User: The target is a guanosine polyphosphate pyrophosphohydrolase/synthetase from Olavius algarvensis associated proteobacterium Delta 3.

Target sequence: MISWSRETYLRAYRFAAEAHRGQVTPGTDRPVIVHSTMVAMEIITVLSNEPGWNGNLAIQCALLHPVLENTDIRYDQLDAHFGRDVADGVQALSHNYDIKNRKQRIIDAARRIRTQPLEVWMVELADRIVNLLPPPPPWSMEKIAEYEQESKFILRNLGKANPFLSRRLSRRIANYTTGVIQEKENVS

Starting minibinder: MDNFEKFMEELFDYLEEAKEKKGKLTADNLLDLAHEFIEKKGPEVEGFFEELAFGIYKIIQKILKE

Modelled complex:
Amino acid sequence: MISWSRETYLRAYRFAAEAHRGQVTPGTDRPVIVHSTMVAMEIITVLSNEPGWNGNLAIQCALLHPVLENTDIRYDQLDAHFGRDVADGVQALSHNYDIKNRKQRIIDAARRIRTQPLEVWMVELADRIVNLLPPPPPWSMEKIAEYEQESKFILRNLGKANPFLSRRLSRRIANYTTGVIQEKENVS
Amino acid sequence: MDNFEKFMEELFDYLEEAKEKKGKLTADNLLDLAHEFIEKKGPEVEGFFEELAFGIYKIIQKILKE
């Protein structure tokens, strides 16, 4: 039995695609809506193999997760279109940029996510898995190491939500640093 | 839709070829290959975002069923 519907997916997708029109994921040429769809694919794979999830909540949060952070869409618009549970999940997944220190922003986001249903935790895990897709951005080795440490923090704090996603995130973290070292050595 | 159908056929062939080389693919392996394929296609996927996840889901289920 599928715990999510095509109609629910398409409604969230179309809203997110319109809101993100013309936007790319920073440091890449990937449109934001493609990124969110890849996050949704991680979630759909979990839902396909594991019963008991609120699939519509997980799917909508995956597709909409960048909307409050990266567009002019407000919480009350999400609540009106998708309901409070979705709006709360997306809000928890969104960084609070009033917190200037990046490490503290990530700690704050993880704390807020932990107050939400486990489906929301899974979206954060899936988002980081997708962001760790090789090859890494052309960052300094210092920034790559910081990103790795952030990813380990997310895994420690949210990983218990789902063993499949935890295993994937752990592997992506391990491969991220190794892949970067090999690529820099090959280029030079 | 012709372009979407061709894209999904290419993805299916890509995954089947990988399965033949590795013998067994898990959902984990299939997701990695699907993400890599999508990244390689770049802007081409933007035109069929609506159906992409459903297509991937069906392909993964078909391969895992085998």

Expert: All structures here are modeled, so every binding effect is a prediction rather than a measurement.

User: Are the binder replacements p.Lys22Glu, p.Phe54Leu and p.Gly55Asp together likely to harm binding?

Expert: No, they are predicted to be neutral, so the starting design remains the parent. In helix 3, Phe54 lies against target Trp4, Arg6 and Tyr9, while the smaller leucine keeps only Trp4. Binder positions 22 and 55 make no lasting contact before or after.

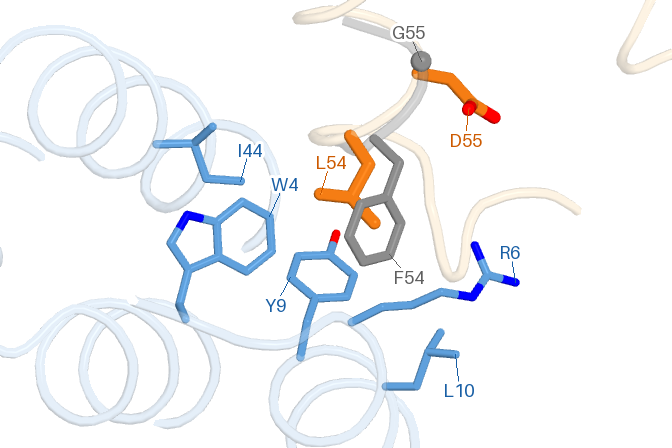
Replacements p.Phe54Leu and p.Gly55Asp near target Trp4, Arg6 and Tyr9, with old side chains gray, new ones orange and target residues blue. The close-ups each come from a single predicted structure, whose polar contacts are dashed; only those that persist from model to model count as bonds in the text.

User: Should p.Leu31Ile with p.Ile38Met and p.Phe49Met be considered a gain-of-binding mutant?

Expert: Yes, it gains predicted binding and becomes the parent. In helix 2, binder Met38 keeps target Met41 and adds the target's own Met38. In helix 3, Met49 keeps target Tyr13 and Val34 and adds Thr37. Binder Ile31 retains only target Met41 from leucine's broad patch. Flexible methionines may fit this largely hydrophobic surface better, though no replacement is isolated.

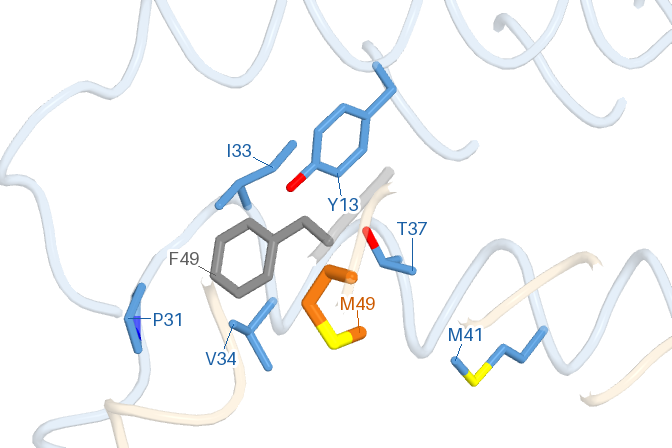
Replacement p.Phe49Met near target Tyr13, Val34 and Thr37.

User: Tell me plainly whether p.Glu50Leu with p.Leu64His helps or harms binding.

Expert: It harms predicted binding, so the parent stays. In helix 3, Leu50 gives up glutamate's salt bridge to target Arg14 and shifts toward Arg6 and Tyr9. Binder His64 trades leucine's packing against target Ser48 and Asn49 for a hydrogen bond to Asn49. Either exchange could be responsible.

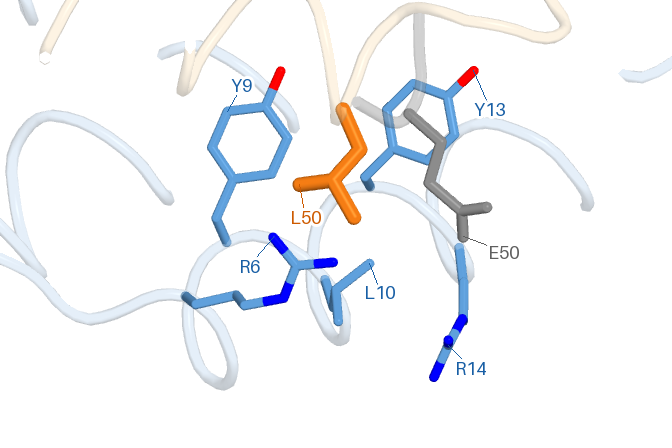
Replacement p.Glu50Leu near target Leu10, Tyr13 and Arg14.

User: Quick check on p.His35Phe with p.Ile56Leu: gain, loss, or wash?

Expert: A predicted gain, and both carry forward. In helix 2, Phe35 loses histidine's hydrogen bond to the target Met38 backbone, but still touches Met38, Glu42 and Leu133 and adds Met41. Binder Leu56 meets target Met41 as isoleucine does. A nonpolar ring plausibly suits the methionines, though Leu56 may contribute too.

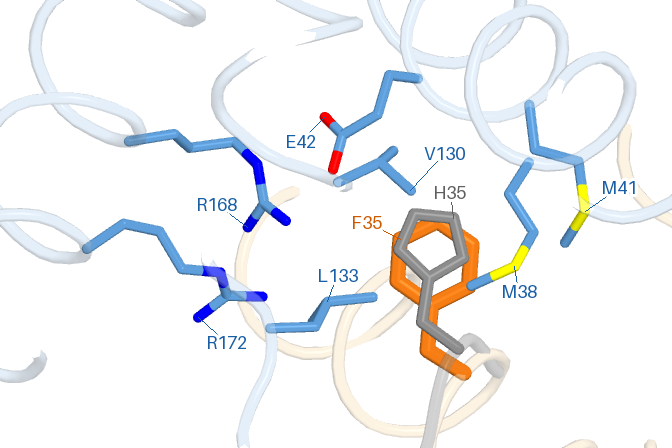
Replacement p.His35Phe near target Met38, Met41, Glu42 and Leu133.

User: Is p.Asp28Gly with p.Phe54Ile bad news for binding?

Expert: Yes, the prediction is bad news, and neither is kept. In helix 2, Gly28 preserves a backbone hydrogen bond to target Arg168 but loses aspartate's salt bridges to Arg168 and Arg171. Binder Ile54 exchanges target Ile2 for Tyr9 and Leu10. Removing the side chain facing those arginines may hurt, as may the altered packing.

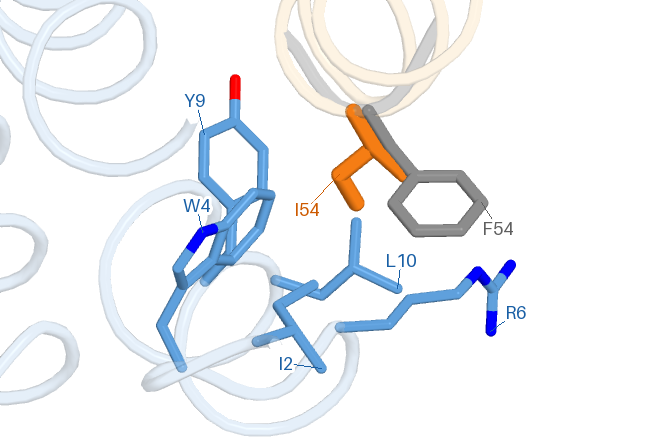
Replacement p.Phe54Ile near target Ile2, Trp4 and Arg6.

User: Is the mutant with p.Phe35Ser and p.Leu52Gln a better binder than the parent?

Expert: No, it is predicted to be far poorer. Binder Ser35 only grazes the target patch that phenylalanine covers, and Gln52 in helix 3 scarcely reaches target Met41, leucine's partner. Both put polar groups in place of hydrophobic ones, probably leaving the methionines poorly covered.

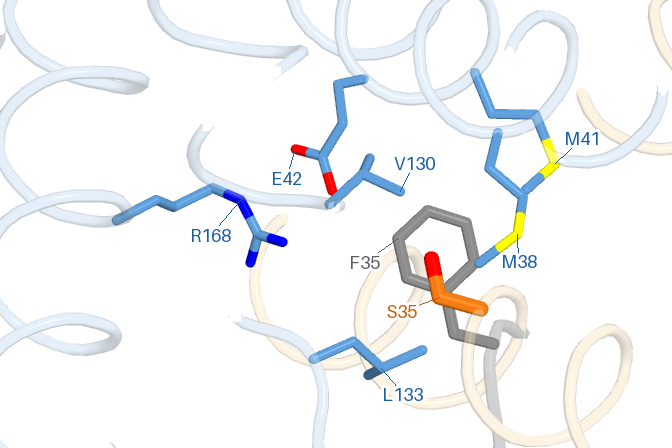
Replacement p.Phe35Ser near target Met38, Met41 and Leu133.

User: Is p.Phe35Gln with p.Phe54Ala likely to be harmful?

Expert: Yes, it is predicted to be very harmful. Binder Gln35 hydrogen-bonds to target Glu42, Arg172 and the Met38 backbone, but keeps packing only against Leu133. Binder Ala54 loses target Ile2 and Trp4 and hardly reaches Arg6. The new hydrogen bonds apparently cannot make up for both missing rings.

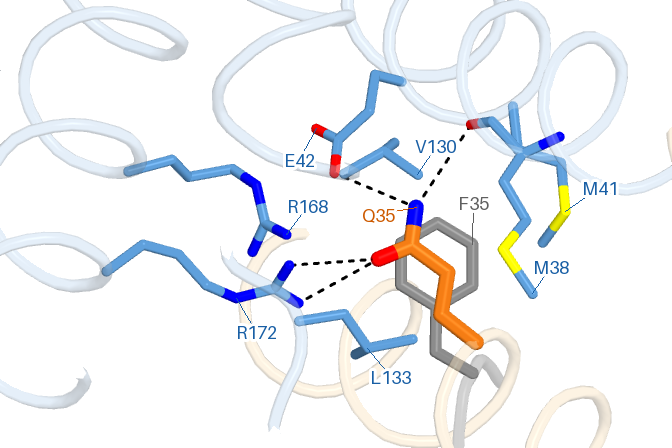
Replacement p.Phe35Gln near target Met38, Glu42 and Arg172.

User: Should p.Tyr57Phe with p.Ile60Ala count as a gain of binding?

Expert: No, it loses predicted binding. In helix 3, Phe57 keeps target Ile2 and Trp4 and adds Ile44 and Ser48, while binder Ala60 loses isoleucine's hold on target Thr45 and Ser48. Shortening position 60 seems the likelier cause, though the effects are not separated.

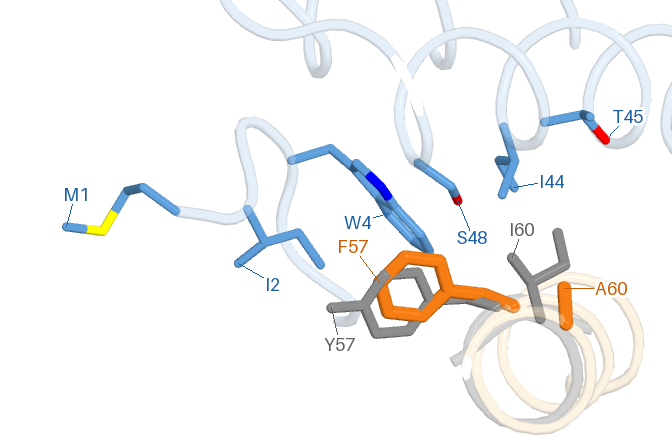
Replacements p.Tyr57Phe and p.Ile60Ala near target Trp4, Thr45 and Ser48.

User: Plainly, does p.Met38Ile with p.Leu56Ile help or harm?

Expert: It harms modeled binding. Both restore starting residues and still touch target Met41, but binder Ile38 no longer reaches target Met38, and binder Leu52 slips off target Met41. Methionine's longer reach may be what is missing.

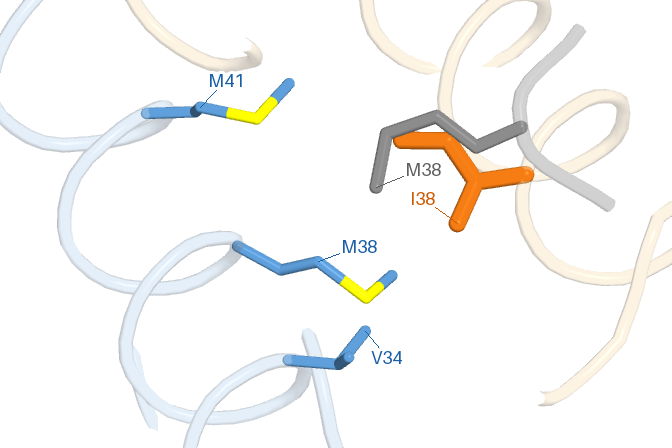
Replacement p.Met38Ile near target Val34, Met38 and Met41.

User: Quick check on p.Ala34Lys, p.Glu51Ile and p.Ala53Gly together: gain, loss, or wash?

Expert: A large predicted loss. The mutant has no reliably modeled binding position, so new contacts cannot explain it. In the parent, Ala34 brushes target Met41, Glu51 pairs with target Arg6, and Ala53 rests on target Tyr9. A long, charged lysine might disrupt the packing, but that is conjecture.

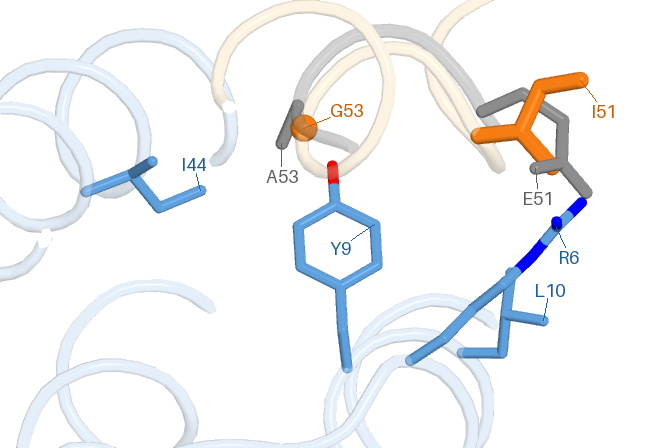
Replacements p.Ala53Gly and p.Glu51Ile near target Arg6 and Tyr9.

User: Is p.Ala27Pro with p.Ala53Gly bad news for binding?

Expert: No, the prediction is good news, and this becomes the parent. Early in helix 2, where proline is often tolerated, Pro27 keeps target Phe164 and adds Asn49. Binder Gly53 swaps packing against target Tyr9 for a backbone hydrogen bond to it, perhaps by allowing a closer approach. Neither earns sole credit, but glycine alone seems unlikely to explain the previous loss.

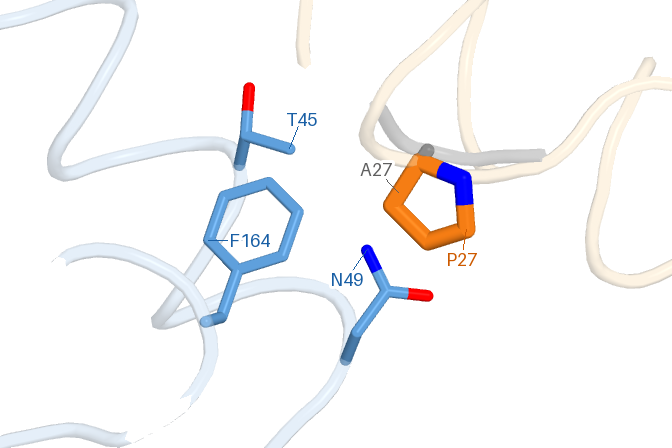
Replacement p.Ala27Pro near target Asn49 and Phe164.

User: Is the mutant with p.Met49Phe and p.Glu50Tyr a better binder than this parent?

Expert: No, it is expected to be far poorer. Binder Phe49 keeps methionine's partners, while Tyr50 stays against target Leu10 and Tyr13 but loses Arg14, salt bridge included. Those changes hardly explain so large a drop, though adjacent rigid rings may fit badly.

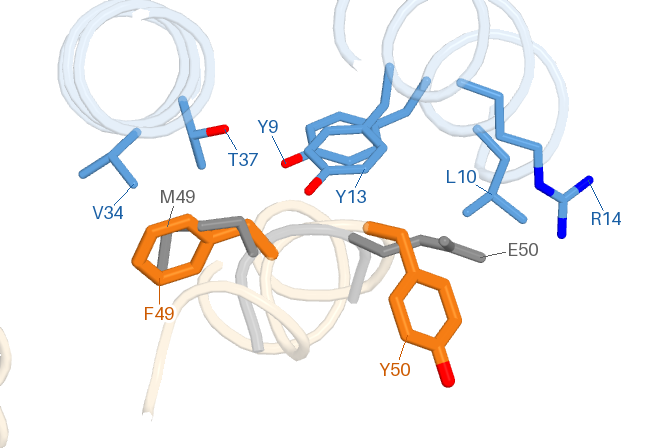
Replacements p.Met49Phe and p.Glu50Tyr near target Tyr13, Arg14 and Val34.

User: Is p.Leu56Ile with p.Ile59Leu likely to be harmful?

Expert: No, it is predicted to be neutral, and the parent stays. Binder position 56 touches target Met41 either way, and 59 has no stable partner. This tolerance suggests that the earlier loss with p.Met38Ile and p.Leu56Ile owes more to position 38.

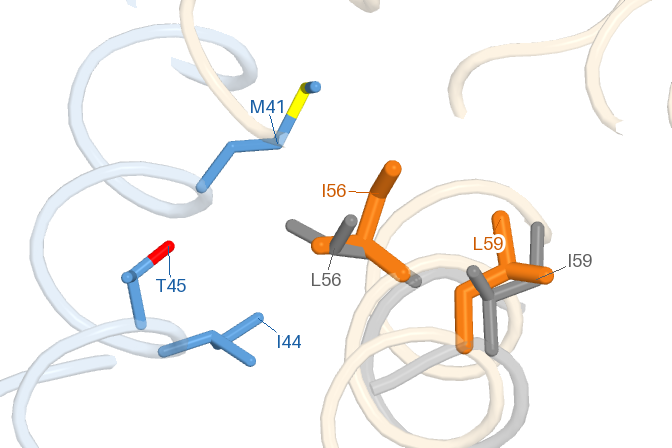
Replacements p.Leu56Ile and p.Ile59Leu near target Met41, Ile44 and Thr45.

User: Should p.Glu46Leu with p.Ile60Phe be considered a gain-of-binding mutant?

Expert: No, it loses computed binding. Early in helix 3, Leu46 only skims target Pro31 and Val34, where glutamate rests. Binder Phe60 keeps target Thr45 but loses Ser48. Extra hydrophobicity or bulk apparently does not ensure a closer fit.

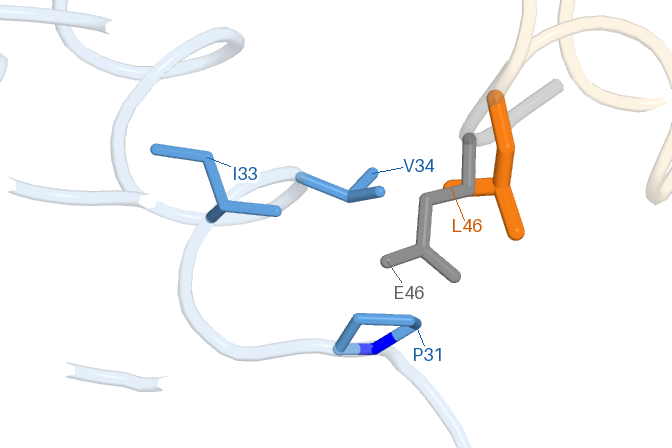
Replacement p.Glu46Leu near target Pro31 and Val34.

User: Tell me whether p.Phe35Leu with p.Glu50Arg helps or harms.

Expert: Neither, by the prediction, so the parent stands. Binder Leu35 keeps all of phenylalanine's partners, suggesting that nonpolar bulk matters more than aromaticity. Binder Arg50 keeps target Tyr13 but puts a positive charge beside Arg14. That salt bridge therefore looks dispensable, unless Leu35 or the wider packing of binder Ile31 compensates.

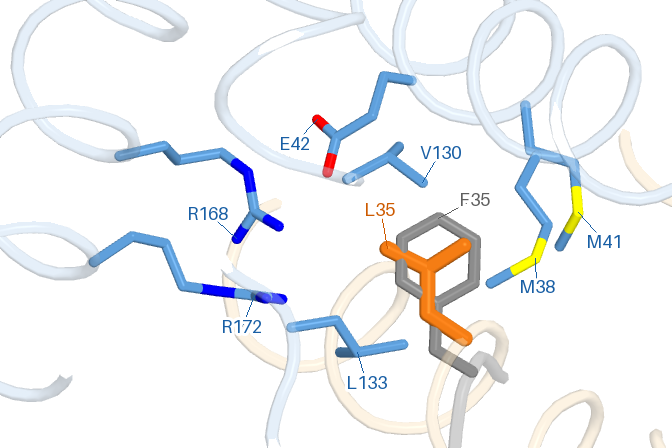
Replacement p.Phe35Leu near target Met38, Met41 and Leu133.

User: Is p.Phe35Tyr with p.Leu52Tyr bad news?

Expert: Yes, very bad news for predicted binding. Binder Tyr35 keeps the ring's contacts and adds hydrogen bonds to target Glu42 and the Met38 backbone, while binder Tyr52 still meets target Met41. These contacts do not explain the drop. Burying a hydroxyl or crowding position 52 may be costly.

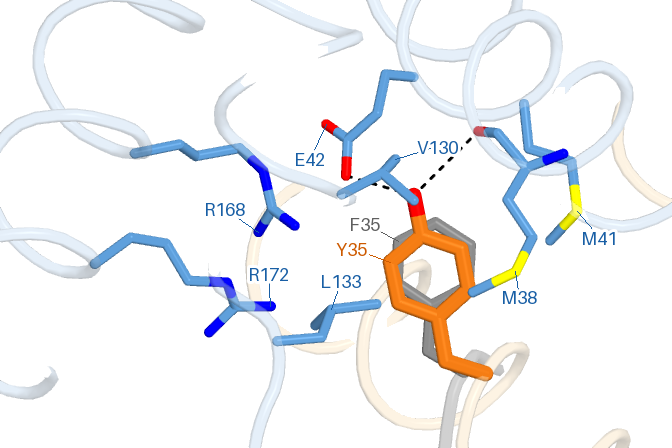
Replacement p.Phe35Tyr near target Met38, Met41 and Glu42.

User: Is the mutant with p.Pro27Tyr and p.Asp28Phe a better binder than the parent?

Expert: No, they are predicted to be on par, and the parent stays. Binder Tyr27 adds target Thr45 and Ser48 to proline's partners. Binder Phe28 loses aspartate's salt bridges but lies against target Phe164, Arg167, Arg168 and Arg171. Broader packing may offset the lost charge pairing.

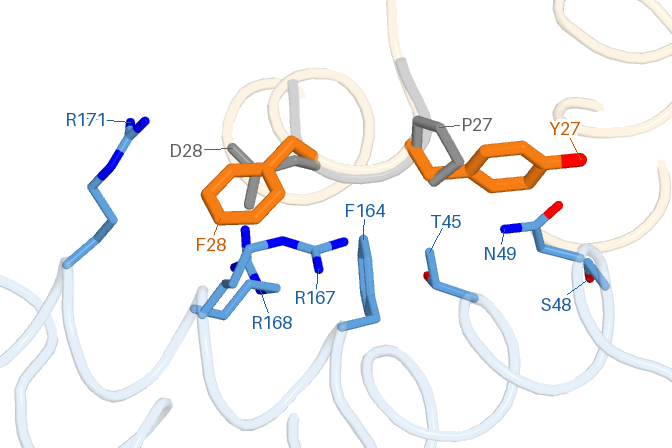
Replacements p.Pro27Tyr and p.Asp28Phe near target Asn49, Phe164 and Arg168.

User: Which design is best overall, and what does this target want from a binder?

Expert: The best carries p.Ala27Pro, p.Leu31Ile, p.His35Phe, p.Ile38Met, p.Phe49Met, p.Ala53Gly and p.Ile56Leu. It is predicted to bind far better than the start, with a confidently modeled interface.

Final sequence: MDNFEKFMEELFDYLEEAKEKKGKLTPDNLIDLAFEFMEKKGPEVEGFMEELGFGLYKIIQKILKE

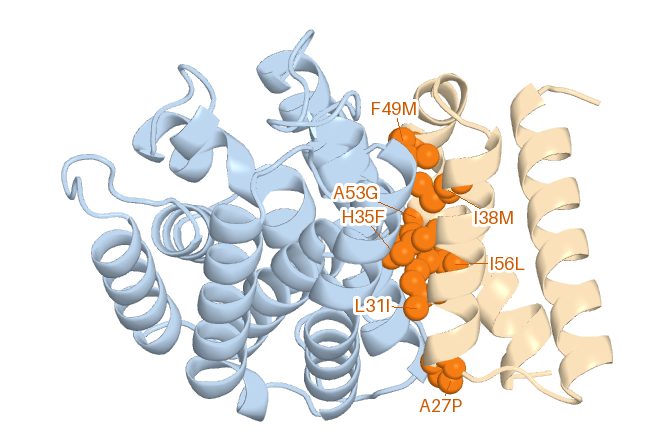
The final complex, with the target pale blue, the binder pale orange and side chains that differ from the start as orange spheres.

The predictions favor a hydrophobic center over target Met38 and Met41, built from binder Ile31, phenylalanine or leucine at 35, Met38, Leu52, and leucine or isoleucine at 56. Along helix 3, they favor flexible Met49 against target Tyr13, Val34 and Thr37, tiny Gly53 beside target Tyr9, bulky Phe54 and Tyr57 near target Trp4, and Ile60 against target Thr45 and Ser48.

At the rim, binder Pro27 meets target Phe164, and acidic binder residues 28, 32, 39, 50 and 51 pair with target arginines, although the pairs at 28 and 50 appear replaceable in some combinations.

The predictions disfavor polar residues or tyrosine at binder positions 35 and 52, aromatic rings at both 49 and 50, and a much smaller or larger residue at 60. Each of these lessons comes from combined replacements, so individual contributions remain inferences.